Designing a nanobody against sigma-70 from Sellimonas intestinalis

This site on RNA polymerase subunit sigma-70 from Sellimonas intestinalis poses a mixed chemical problem: its helices display greasy side chains among acidic and basic ones. A binder has to cover the former without stranding the charges. All structures and binding effects described here are computed, not measured.

Target sequence: MDKKILEDYIDACEFIKETEAEIKKLEMKKRFVQDKVRGSNPDWPYEERSFSLGGSVETAADAFTLAREKRILEEQRKVASDLKLGVEEWMKEIPFRMQRIIRYKFFNRLSWEEVAMLMGQKCTAGSVRMEYQRFMEEN

Starting nanobody: QVQLVESGGGLVQVGGSLRLSCVVSGSITYVVLDGWYRQAPGKRREMVADIFRDGETFYAGSVKGRFTISRDNAKKTSYLQMNNVKPEDTGVYYCRLLLYRGYWGQGTQVTVSS

A model of the two together, with the target as the first chain:
């Protein structure tokens, strides 16, 4: 095990965020189409019919894409969980202080400011980030 | 330094069959799925089929029942079996590994003639 396992975990988490954002976009799009079809404009049968046909085609394609994105997200989460287990094993070989920094920053997803507050009165966001960066460069 | 090489494209008659291959070379950190995409002239690249690590598959509606994706992990090769092809299947076919760094090959041309 080496530091690459942590870098892989961080990257996997970023891909999860991207997939979650795409799913959110598709779910918002689906809700908007459903509101239009439900007669947000009841005196609009001709335009609603045209939008429903276009919306139905777009909604069906979006529904397929949404299901696919959700399946990808499920697999990405499995991969990230496996990587996290590897990170836990790698961390057994590094100083306890660095273990705390890594857990706060990347497992708990705190800002560097929040990590600094937890690490002690004399730490700053910049100092803790630099400590992490130097450690990763040396290993 | 991952490379994807698609092969197996060519001219095929309507109703015919063709098998595409994608060979992966290089070191891969992790993979989410193997995928096949296609791009018809003047159209956007579209998803065709996916196969996940556990063997679960997804197919675009336009190819479901006609195309089959499979994988040979020992040979690091993904296959797309195209049966009962139609003119709308004409295009450049690309394989893709959905990694945290996604990679594309150069593609292989499939042309369906009537």
């Amino acid at each position: 095990m080496d530091k690459k396992i942590l870098e892989d975990y961080i990257d996997a988490c970023e891909f999860i965020k991207e997939t979650e954002a795409e799913i959110k976009k598709l779910e918002m799009k689906k809700r908007f189409v459903q509101d239009k079809v439900r007669g947000s404009n009841p005196d609009w049968p001709y335009e609603e019919r045209s939008f429903s046909l276009g919306g139905s085609v777009e909604t069906a394609a979006d529904a397929f894409t949404l299901a696919r994105e959700k399946r990808i997200l499920e697999e990405q989460r499995k991969v990230a969980s496996d990587l996290k287990l590897g990170v836990e094993e790698w961390m057994k070989e590094i100083p306890f202080r660095m273990q705390r920094i890594i857990r706060y920053k990347f497992f708990n997803r705190l800002s560097w400011e929040e990590v600094a507050m937890l690490m002690g009165q004399k730490c700053t966001a910049g100092s803790v980030r630099m400590e992490y960066q130097r450690f990763m460069e040396e290993n | 330094q991952v490379q994807l090489v698609e092969s197996g494209g060519g001219l095929v008659q309507v109703g015919g069959s063709l098998r595409l291959s994608c060979v992966v070379s290089g070191s891969i950190t992790y993979v989410v799925l193997d995928g096949w995409y296609r791009q018809a002239p003047g159209k956007r690249r579209e998803m065709v089929a996916d196969i996940f690590r556990d063997g679960e598959t997804f197919y675009a509606g336009s190819v479901k029942g006609r195309f089959t994706i499979s994988r040979d992990n020992a040979k690091k090769t993904s296959y797309l079996q195209m049966n009962n092809v139609k003119p709308e299947d004409t295009g450049v076919y690309y394989c893709r590994l959905l990694l945290y760094r996604g990679y594309w090959g150069q593609g292989t041309q499939v042309t369906v003639s009537s």

Numbering is sequential along each chain and follows no antibody scheme. At the start, the nanobody's CDR2 faces the target's R68 and R71, CDR1 lies over target residues I72 to V79, and CDR3 reaches target residues D8 to F15. Each trial makes mutations in the template, meaning the best design so far.

Trial 1. D50S/F52W/R53K/L98F makes the modelled interaction much weaker. In the template, D50 forms a salt bridge with the target's R68, F52 lies against target R71, I72 and E75, and L98 also meets I72, while R53 is peripheral. Losing a charge partner while enlarging two packed side chains could be costly, but the variant has no reliable pose to inspect.

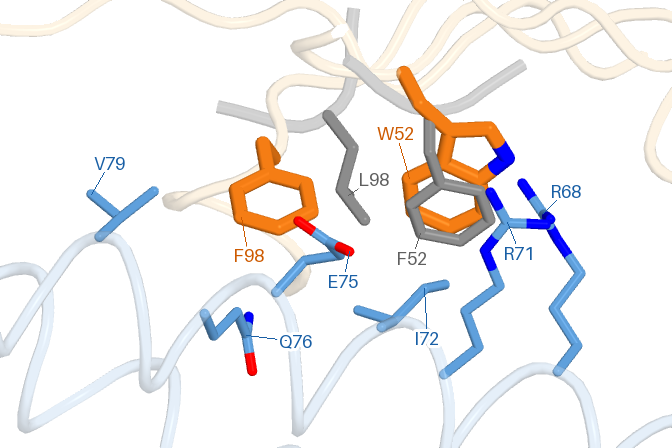
F52W and L98F near target R68, R71, I72 and E75, with old side chains gray, new ones orange and target residues blue. Throughout, dashed lines are the polar contacts of just the one model drawn; the discussion ignores those that don't recur across predictions.

Trial 2. With F52M/F58Y, the modelled interaction again weakens sharply. These CDR2 phenylalanines cover the target's F64, I72 and the stems of R68 and R71. Flexible methionine may be a poor substitute for a flat ring, though no dependable pose emerges and the two mutations cannot be separated.

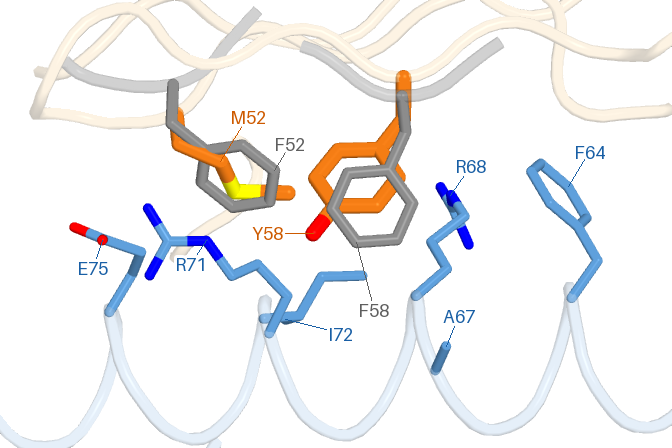
F52M and F58Y with target F64, R68, R71 and I72.

Trial 3. V32I/E56D/F58Y/Y100A leaves the modelled interaction about the same, so the template stays. I32 adds target V79 to its contacts, D56 keeps the salt bridge to target R71, and Y58 loses its packing there. In CDR3, alanine gives up the tyrosine's hydrogen bond to target D8 and its packing on D11 and F15. That large ring seems dispensable, unless other changes compensate.

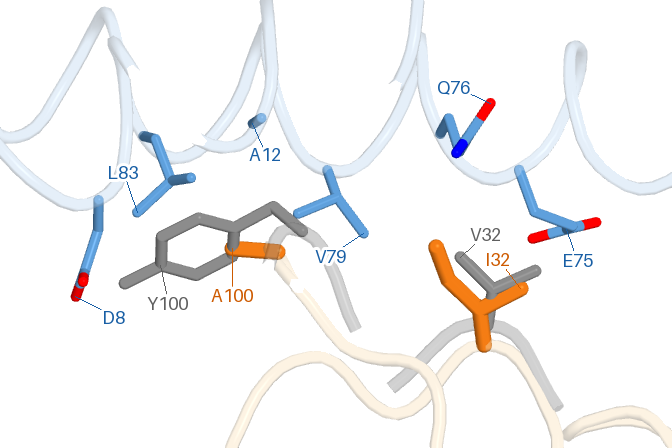
Y100A and V32I near target D8, A12, Q76 and V79, with the old binder laid onto the new pose.

Trial 4. The modelled interaction gets stronger with E56D/Y59A, which becomes the template. Both acids at CDR2 position 56 pair with the target's R71, and position 59 only grazes target F64 either way. The shorter aspartate may hold the bridge with less flexibility, but the contacts do not explain the gain.

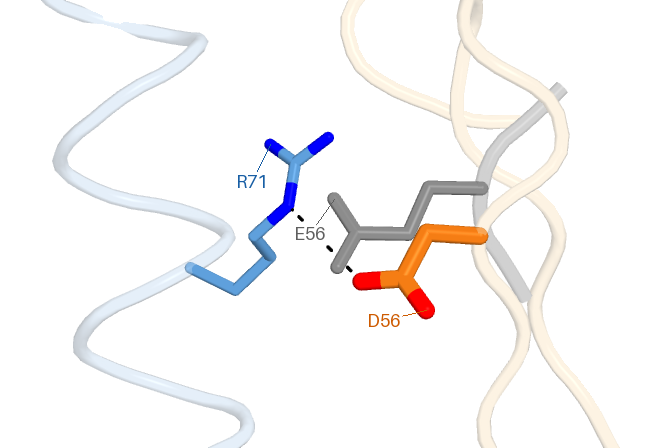
E56D beside target R71.

Trial 5. L33I/R101G gives a weaker modelled interaction. I33 in CDR1 keeps target I72 and adds E75. Glycine in CDR3 removes the arginine's salt bridge to target D11 and most of its contact with F15, while neighbouring Y100 trades hydrogen bonds to target K4 and D8 for packing on F15 and V79. The lost polar contacts are a plausible cause.

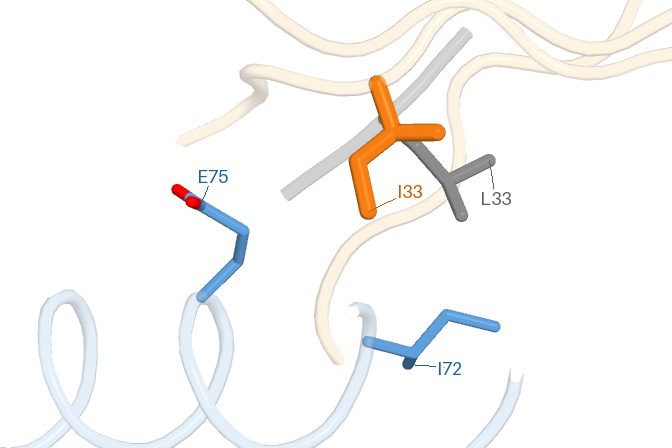
L33I with target I72 and E75.

Trial 6. V32R/D56E/F58Q/Y100K also weakens the modelled interaction. R32 and K100 form new salt bridges to target E75 and D11, and E56 still pairs with target R71. However, the pose shifts, Q58 retains only target F64 from the ring's broad footprint, and the binder's L33 and F52 come off target I72. The new charge pairs apparently fail to repay the lost packing.

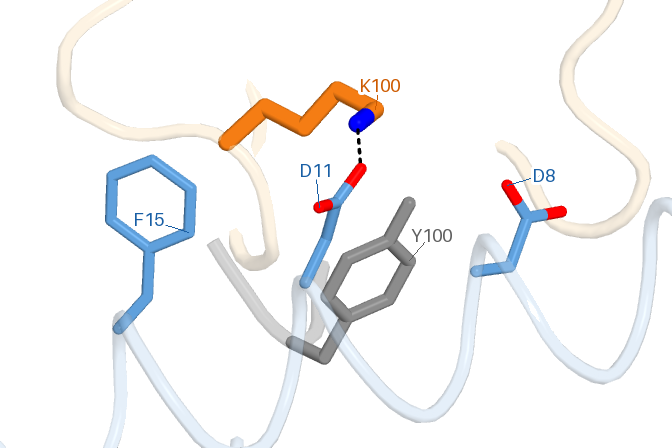
Y100K near target D8, D11 and F15, with the old binder laid onto the new pose.

Trial 7. Under Y30R/V31I/Y100W/R101Y, the modelled interaction becomes far weaker. In CDR1, R30 keeps target V79 and L83 but loses D82, and I31 makes no lasting contact. W100 spreads over more of the target but lacks the tyrosine's hydrogen bonds, and Y101 cannot form the salt bridge to target D11. Broader coverage may not make up for lost polar partners.

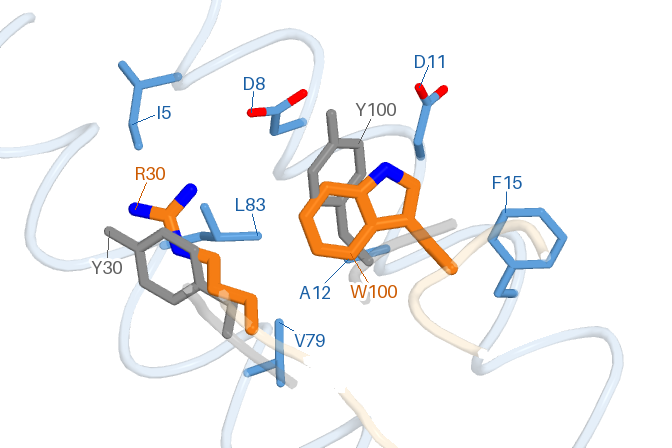
Y100W and Y30R with target D8, D11, F15, V79 and L83.

Trial 8. Y30R/R101K weakens the modelled interaction. R30 gains a salt bridge to target D82 but abandons the tyrosine's packing on V79 and L83. K101 stays against target F15 yet, despite its charge, no longer pairs with D11. Either loss could matter, as could Y100's lost hydrogen bond to target K4.

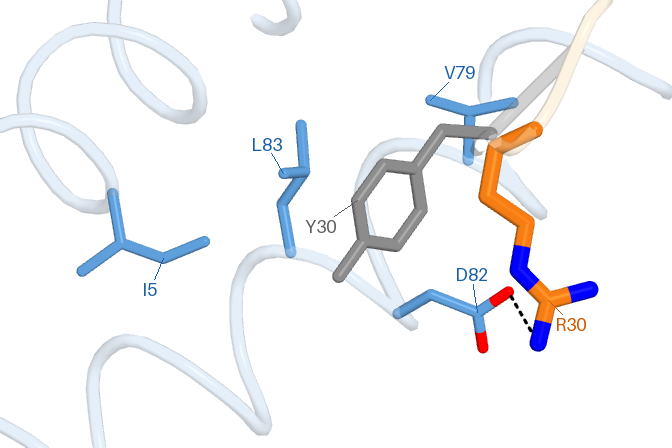
Y30R with target V79, D82 and L83.

Trial 9. The modelled interaction is essentially unchanged by V32I/L33A/Y100T/G102S, and the template stands. I32 covers the same target residues as valine, T100 keeps only target A12, and S102 remains marginal. A33 lets go of target I72, but the binder's L98 now packs against it and F15, perhaps compensating. Again, a small residue at 100 appears tolerable.

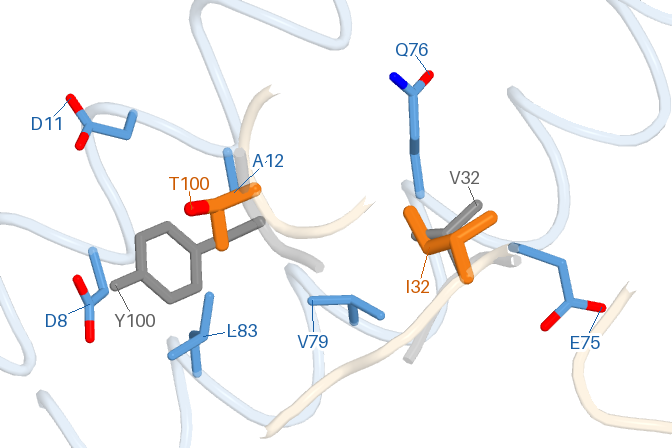
Y100T and V32I near target D8, A12, Q76 and V79.

Trial 10. F52W/F58Y/A59T/Y100N produces a much weaker modelled interaction. W52 keeps the phenylalanine's partners, but the pose shifts and Y58 holds only target F64, while framework M47 leaves target R68. N100 meets target F15 without the former hydrogen bonds, and T59 has no stable contact. Since F58Y was tolerated in trial 3, the larger ring at 52 or the combination is more suspect.

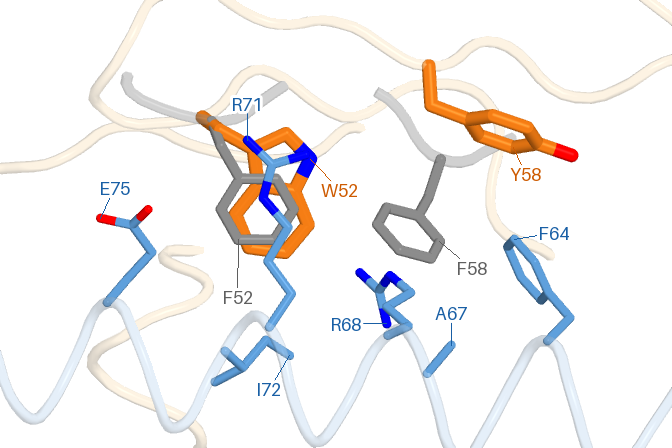
F52W and F58Y with target F64, R68, R71 and I72.

Trial 11. R53E/D54Q/Y100S/G102S strengthens the modelled interaction and is carried forward. S100 sits against target D8 and A12 and makes a backbone-to-backbone hydrogen bond with A12, suggesting that a small side chain lets CDR3 approach closely. Q54 gives up a salt bridge to target R71, which D56 can still supply, while E53 and S102 only brush the target. No single mutation can take the credit.

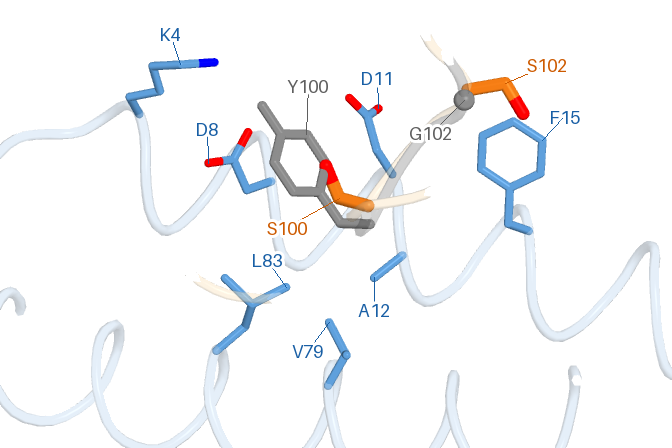
Y100S and G102S near target D8, A12 and F15.

Trial 12. With D50Q/S100F, the modelled interaction is far weaker. Neutral Q50 loses the salt bridge to the target's R68, and framework Y37 loses its hydrogen bond to the same arginine. F100 adds target L83 but forfeits the backbone bond to A12. Both changes remove polar contacts, so either may be responsible.

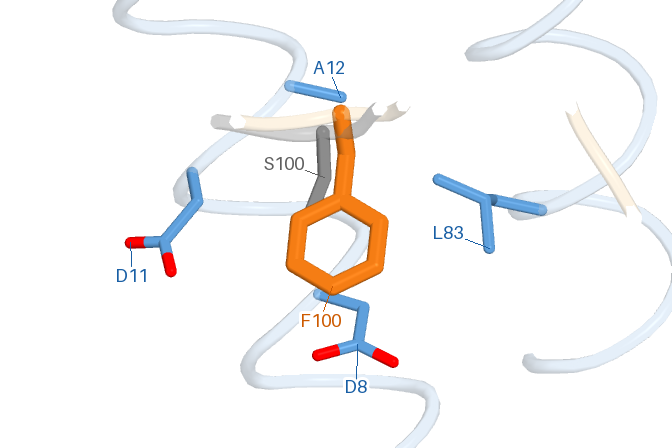
S100F with target D8, D11, A12 and L83.

Trial 13. A59V/L99K makes the modelled interaction stronger, giving a new template. Position 59 still just skims target F64, and CDR3 position 99 has no steady partner before or after. Elsewhere, the binder's Y30 exchanges target V79 for I5. The direct contacts offer no explanation, so the effect may come through loop shape.

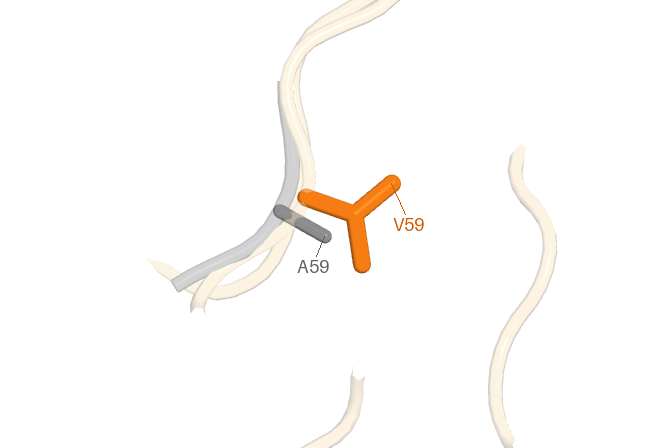
A59V, with no target residue close enough to be drawn.

Trial 14. The modelled interaction falls off steeply with V32L/D50H/S100F/S102K. The mutations remove the acid facing target R68 and enlarge residues that sat against target E75, Q76 and V79 (position 32) and D8, D11 and A12 (position 100). Position 102 had little contact. Without a trustworthy pose, lost charge pairing and crowding remain conjectures.

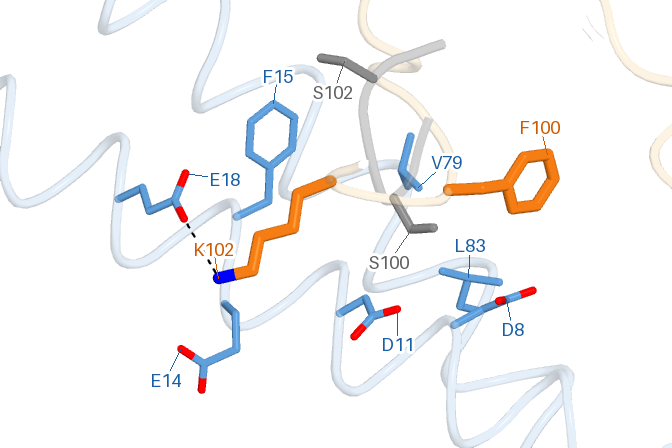
S100F and S102K near target D8, D11, E14, F15 and E18.

Trial 15. V32I/V59Y/L98D/S100G leaves the modelled interaction much weaker. I32 and Y59 keep their predecessors' contacts. D98 loses the leucine's packing on target F15, an aromatic surface ill suited to a carboxylate, and G100 no longer packs against target D8, D11 and A12. The binder's Y30 also changes partners. Loss of CDR3's hold is the likeliest explanation.

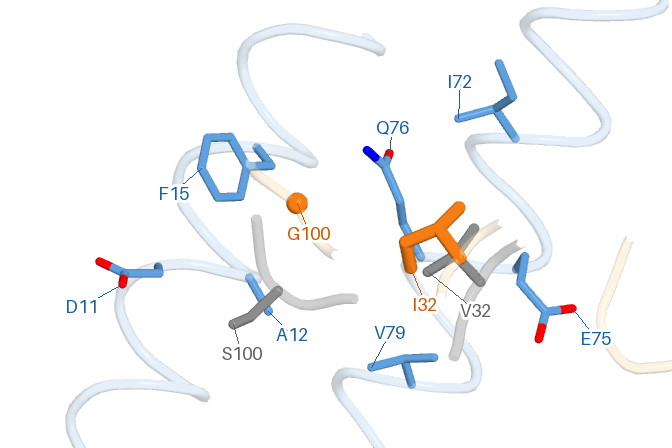
V32I and S100G near target A12, F15, Q76 and V79.

The best design comes from trial 13 and carries R53E/D54Q/E56D/Y59V/L99K/Y100S/G102S. Its modelled interaction is much stronger than the starting nanobody's, and its interface is predicted with confidence.

Final sequence: QVQLVESGGGLVQVGGSLRLSCVVSGSITYVVLDGWYRQAPGKRREMVADIFEQGDTFVAGSVKGRFTISRDNAKKTSYLQMNNVKPEDTGVYYCRLLKSRSYWGQGTQVTVSS

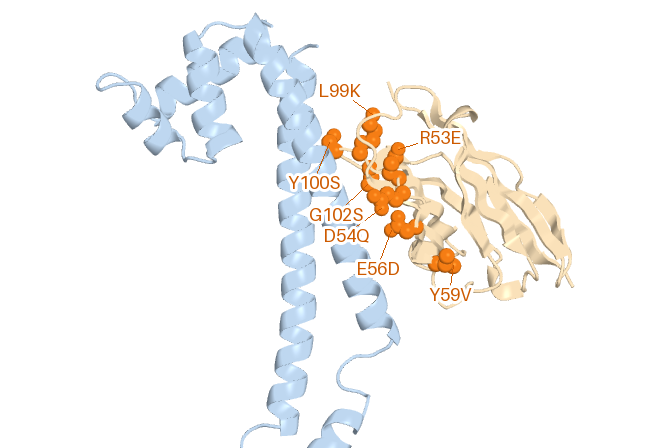
The final complex, with the target pale blue, the binder pale orange and side chains that differ from the start as orange spheres.

The predictions favor an acid for each of the target's two central arginines: D50 for R68, supported by Y37, and D56 for R71. Around them, they favor hydrophobic cover from M47, F52 and F58 over target F64, A67, I72 and the arginine stems. In CDR1, they favor Y30 against target I5, D82 and L83, and valine or isoleucine at 32 against E75, Q76 and V79. In CDR3, they favor leucine at 98 beside target F15 and a compact serine at 100 against D8, D11 and A12.

Because every trial combines mutations, the cautions are inferences. The predictions argue against removing the charge at 50, replacing F52, L98 or R101, and swapping the serine at 100 for phenylalanine or glycine. Above all, they favor keeping existing packing over trading it for a new salt bridge.